# Side chains at the interface of a minibinder and an ArsR family regulator

Target, an ArsR family transcriptional regulator from Bacteroidota (possibly one domain of it): MSNKLIFRKAKEMHFKIGGKQPQVQVGEIQTELSLSPEEMKYYLDSLKKLRLIKFDVDQPETIEITKVGLNTVI

Starting minibinder, 87 residues: SLEKKIKFVKKLSDKQYDKLADVFEFLVDNIGSGISAKAVEKELKKILGDNYKVFEKFLKEAPAGSKIDAYKTVLLRLFNARASQMN

Co-folded model of the target and the binder:
Amino acid sequence: MSNKLIFRKAKEMHFKIGGKQPQVQVGEIQTELSLSPEEMKYYLDSLKKLRLIKFDVDQPETIEITKVGLNTVI
Amino acid sequence: SLEKKIKFVKKLSDKQYDKLADVFEFLVDNIGSGISAKAVEKELKKILGDNYKVFEKFLKEAPAGSKIDAYKTVLLRLFNARASQMN
Repeated sequence: MSNKLIFRKAKEMHFKIGGKQPQVQVGEIQTELSLSPEEMKYYLDSLKKLRLIKFDVDQPETIEITKVGLNTVI
Repeated sequence: SLEKKIKFVKKLSDKQYDKLADVFEFLVDNIGSGISAKAVEKELKKILGDNYKVFEKFLKEAPAGSKIDAYKTVLLRLFNARASQMN
């Protein structure tokens, strides 16, 4: 499992949801990719540090893809 | 080259990187608003300090229709370089 796979899944969900500010469900990512809570936290924190996603609470239920993230190809 | 951009981004603190991302988001959010290239240059010099000279070399490598487009292009290339180094 890698940051690239998590981010690509999140972007897939972003475009599937559509609209102005898609709210990507963390639980769906965690379930589909069989991630432990610790793995999920690690990847969310890593992607946020890279400015690819954003969230404003410690254990978010939803995340948004940032404008940096929408323009980044990884 | 990508190697030079990786070397450059490794010199940046997390705070400097966050400020560069803020500049990129500002440029994207304000497309068509008559953004001052001089104001952006001043902000980038403040963020990067002595490292702005290297950033300026990357600007010369970016084919762009305007200076604002060049800033967006180089910033995005730096974000991609940093992301390529994730564990």

The site includes the target's helical residues K49, L50, K67, V68 and N71 and its loop residues R51 and T72 to I74. The binder faces them mainly with helices 2 and 5. All structures and effects here come from comparing computer predictions, and none is measured.

Substitutions are always in the binder. Each mutant is built from the running best and compared with it, and only improvements are carried forward.

## The edges of the interface

What does D29S do in helix 2?

Result: The predicted effect is neutral. D29 lies against target K67 and forms a salt bridge with it, while serine only grazes it. That charge pair seems dispensable.

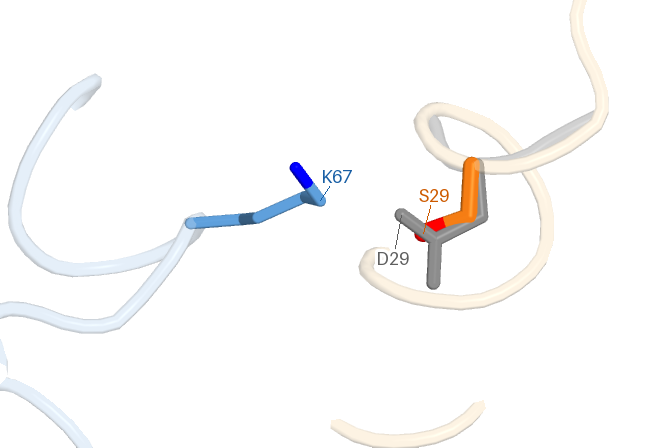
D29S beside target K67, with the old side chain gray, the new one orange and target residues blue. These views use one predicted model apiece and draw its polar contacts as dashes; the text counts only contacts that most of the models share.

What about N87D, at the binder's C-terminus?

Result: By the model, binding is about as likely. Asparagine brushes target N3, and aspartate brushes N3 and Y42, so the added charge finds no firm partner.

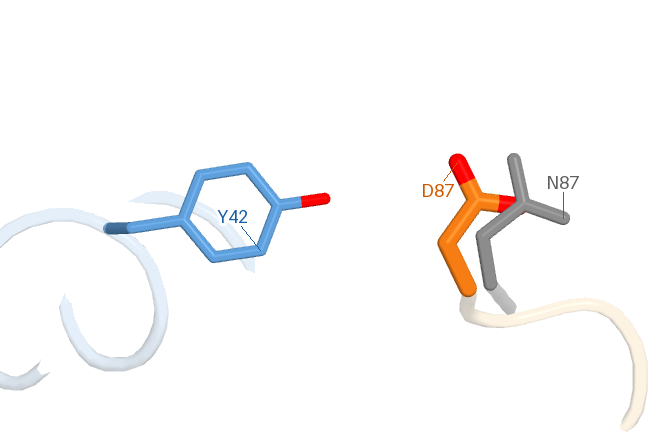
N87D with target Y42.

How does A83P fare in helix 5?

Result: The predicted effect is negative. Alanine's light touch on target I74 disappears. Proline lacks a backbone NH and may also distort the helix.

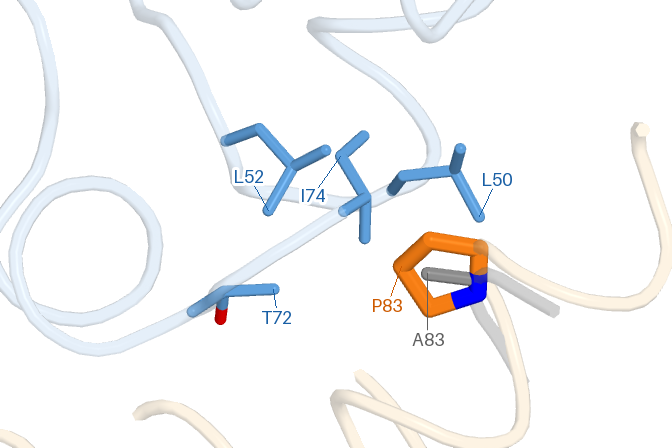
A83P with target L50, L52, T72 and I74.

What follows from the neighbouring R82W?

Result: The model sees little change. Arginine rests against target L50, whereas tryptophan makes no lasting contact, so this contact appears to contribute little.

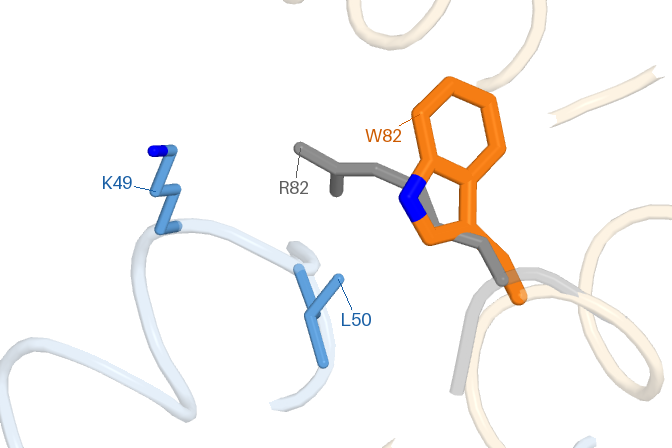
R82W with target K49 and L50.

## Opposite R51 and the K67 to N71 stretch

What does F24N do in helix 2?

Result: The mutant is far less likely to bind, by the model. The phenylalanine ring covers target V68 and N71, and with asparagine no reliable complex is predicted. A small polar group probably cannot replace that broad nonpolar surface.

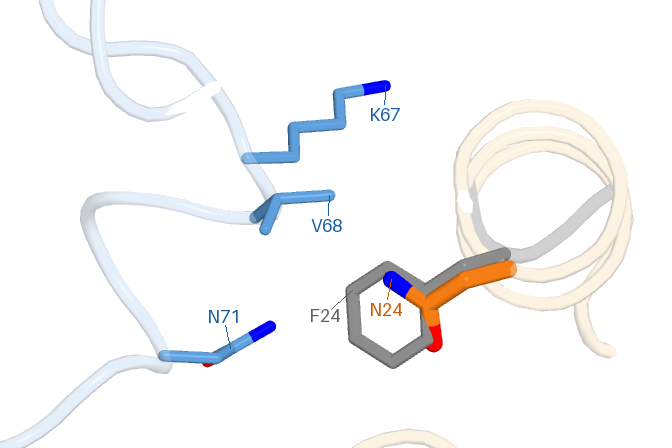
F24N with target K67, V68 and N71.

How do E25Q and L76Q fare together?

Result: Their predicted effect is strongly negative. Uncharged Q25 loses the salt bridge to target R51 and leans on K67. In helix 5, Q76 keeps leucine's contact with target N71 and adds a hydrogen bond to its backbone. Lost charge or lost hydrophobicity could be responsible, and the pair cannot separate them.

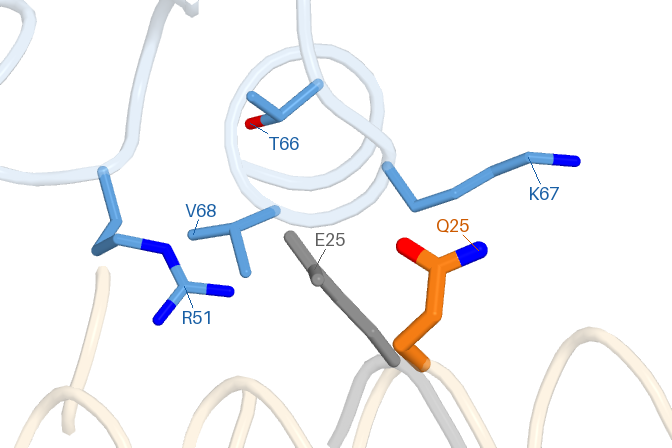
E25Q with target R51, T66, K67 and V68.

What happens with D29F?

Result: Binding becomes less likely, by the model. Phenylalanine loses aspartate's hold on target K67 and finds no other partner. Since serine is tolerated without the salt bridge, hydrophobic bulk is the likelier problem.

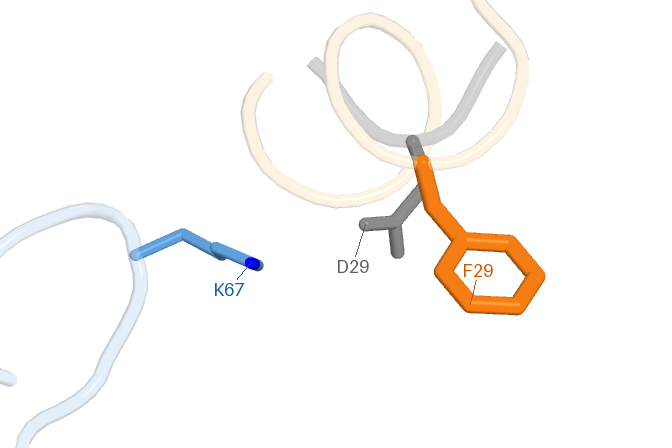
D29F with target K67.

And with F24Y?

Result: The predicted effect is positive, and this becomes the running best. The ring stays against target V68, while the contact with N71 becomes a hydrogen bond, plausibly through the new hydroxyl. Binder M86 also gains contact with target S46.

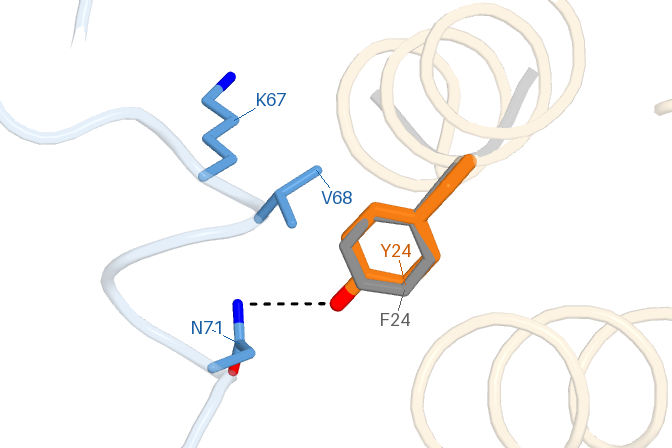
F24Y with target K67, V68 and N71.

What does D29W do?

Result: The predicted effect is negative. Tryptophan touches target K67 but cannot form the salt bridge. Binder E25 leaves target R51 to hydrogen-bond with the backbone of K67 and V68, and binder M86 loses target S46. Again, a large ring seems to fit poorly here.

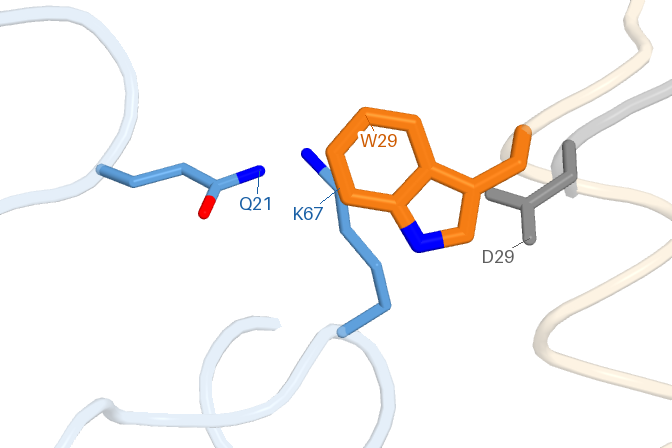
D29W with target Q21 and K67.

How does A21E fare in helix 2?

Result: By the model, binding is far less likely. Like alanine, glutamate sits against target R51, but it forms no salt bridge. Binder D14 loses its bridge to target K49, and binder Y17 loses its packing and backbone hydrogen bond with target L50. The longer side chain probably crowds a tight spot and shifts the helix.

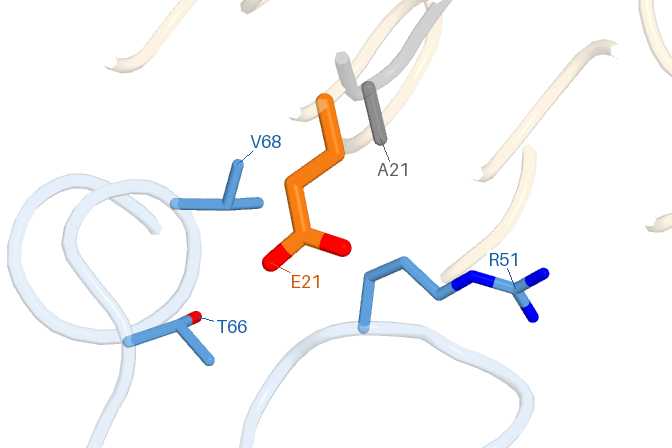
A21E with target R51, T66 and V68.

## Along helix 5

What follows from N80Q?

Result: The mutant is more likely to bind, by the model, and becomes the running best. In the preceding design, N80 hydrogen-bonds to the backbone of target V73, while Q80 lies against T72. The extra methylene may improve the fit, though these contacts do not clearly explain the gain.

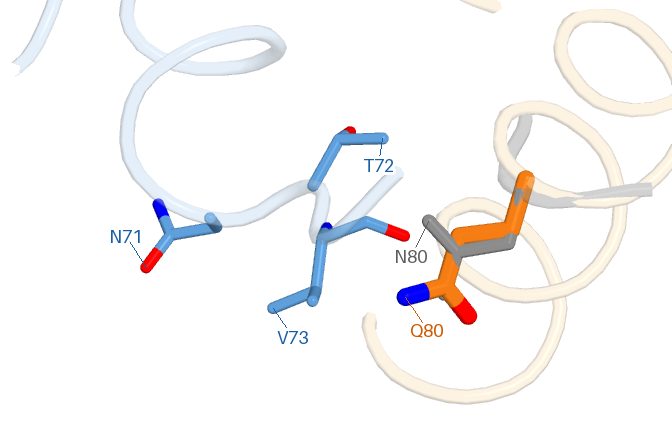
N80Q with target N71, T72 and V73.

What about F79L?

Result: The predicted effect is negligible. Both side chains contact target V68, suggesting that a nonpolar group suffices without a ring. Binder M86 gains target N3, L47 and I74, while binder Y17 and R82 lose packing against target R51 and L50, respectively.

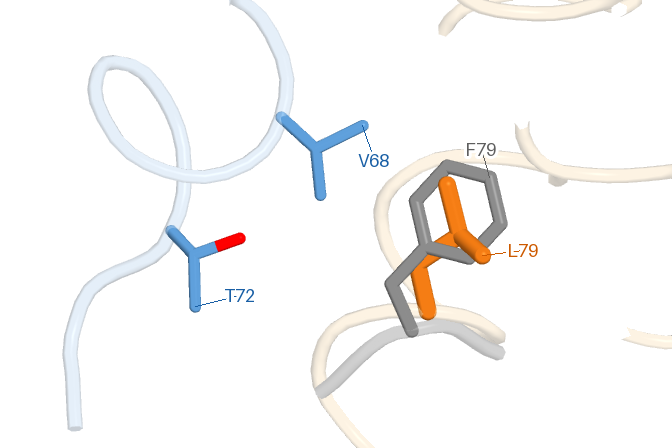
F79L with target V68 and T72.

## Opposite K49 and R51

What does D22E do in helix 2?

Result: The predicted effect is strongly negative. Aspartate forms a salt bridge with target R51, but glutamate scarcely reaches it. Binder D18 also loses its backbone hydrogen bond with R51, and binder V28 loses target K67, although binder M86 gains contacts. With charge unchanged, side-chain length is the likely cause.

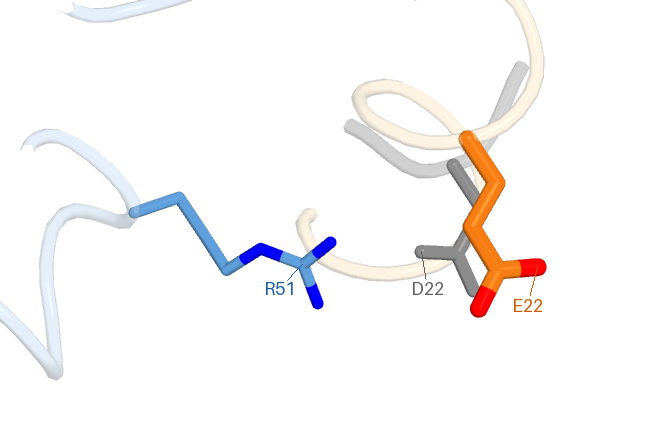
D22E with target R51.

How does D14Q fare in the same helix?

Result: Binding is more likely, by the model, making this the running best. The salt bridge with target K49 gives way to a hydrogen bond with that residue's backbone. A fixed backbone group may be a steadier partner than a flexible lysine tip.

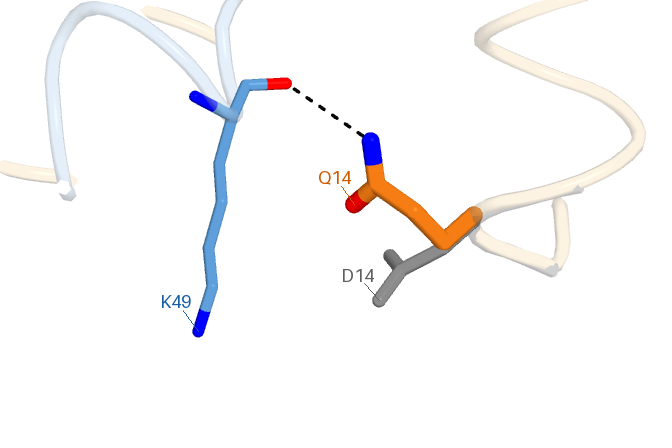
D14Q with target K49.

## Around V68 and N71

What happens when E25W is combined with L76T?

Result: This mutant is far less likely to bind, by the model, which cannot place it reliably on the target. Tryptophan removes the charge that pairs with target R51, and threonine shortens the side chain facing target N71. Either or both could be responsible.

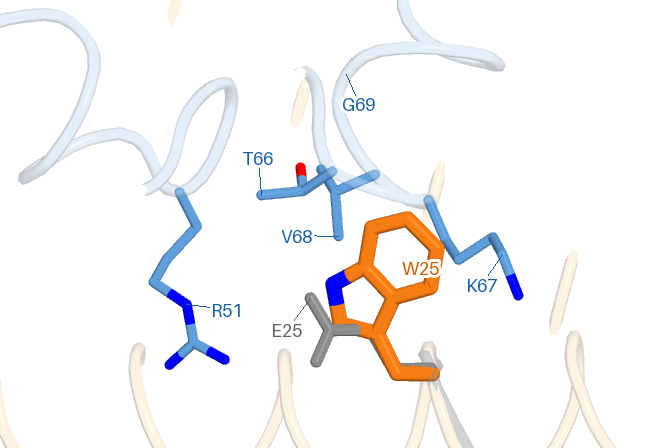
E25W overlaid on the running best's pose, with target R51, T66, K67, V68 and G69.

What does Y24F do in the running best?

Result: The predicted effect is about neutral, so tyrosine stays. Phenylalanine loses the hydrogen bond to target N71 but covers both V68 and N71, and binder D29 gains packing against target K67. The ring appears to matter more than the hydroxyl, whose benefit may depend on the surrounding sequence.

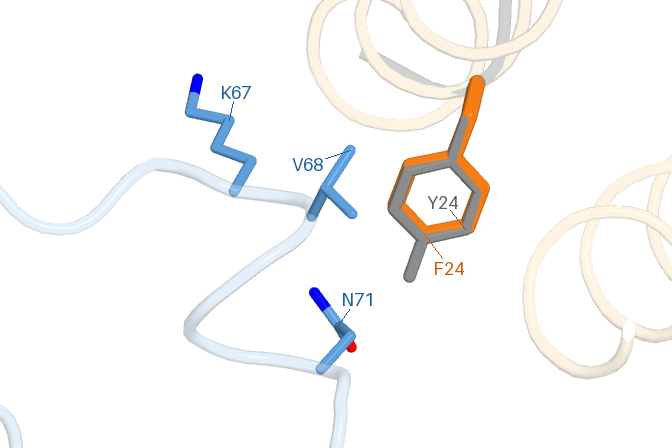
Y24F with target K67, V68 and N71.

How do E3P and L76I fare together?

Result: Their predicted effect is positive, and both are carried forward. Position 3, in a loop, has no lasting target contact before or after. Isoleucine, like leucine, rests against target N71. Binder Y24 gains packing with N71, and binder D29 with target K67. A subtle change in fit is plausible, but neither substitution can be credited alone.

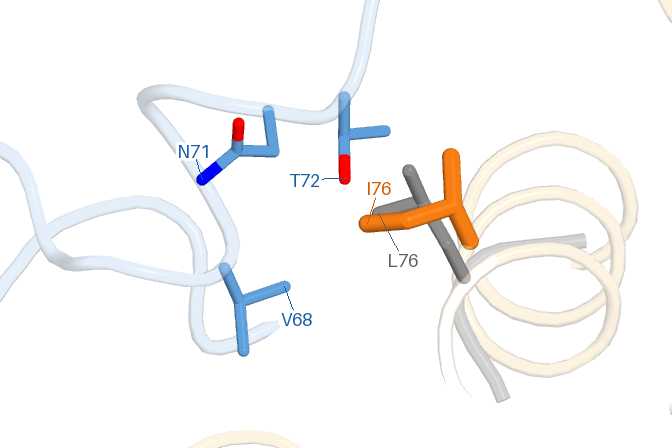
L76I with target V68, N71 and T72.

## The whole interface

The overall best carries E3P, D14Q, F24Y, L76I and N80Q. By the model, it is far more likely to bind than the start, and its interface is confidently predicted. Here Q80 hydrogen-bonds to the backbone of target V73.

Final sequence: SLPKKIKFVKKLSQKQYDKLADVYEFLVDNIGSGISAKAVEKELKKILGDNYKVFEKFLKEAPAGSKIDAYKTVLIRLFQARASQMN

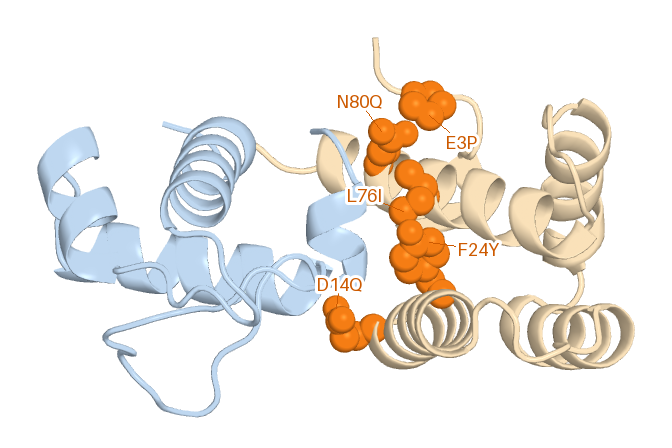
The final complex, with the target pale blue, the binder pale orange and side chains that differ from the start as orange spheres.

The predictions favor an acidic cluster of binder D18, D22 and E25 around target R51, with small A21 alongside and Y17 against target L50 and R51. Position 22 prefers aspartate to glutamate. The case for E25 is less certain, since it is only replaced together with L76, and D18 and Y17 are untested.

Opposite target V68 and N71, the predictions favor an aromatic ring at binder position 24, supported by nonpolar side chains at 79 and probably 76. Glutamine suits 14 and 80, where it can reach the target's backbone. Binder positions 82 and 87 tolerate the substitutions tried, and 29 accepts aspartate or serine.

The changes to avoid, by the model, are a small polar residue at 24, glutamate at 21 or 22, large rings at 29, proline at 83, and removing the charge at 25 while making 76 polar.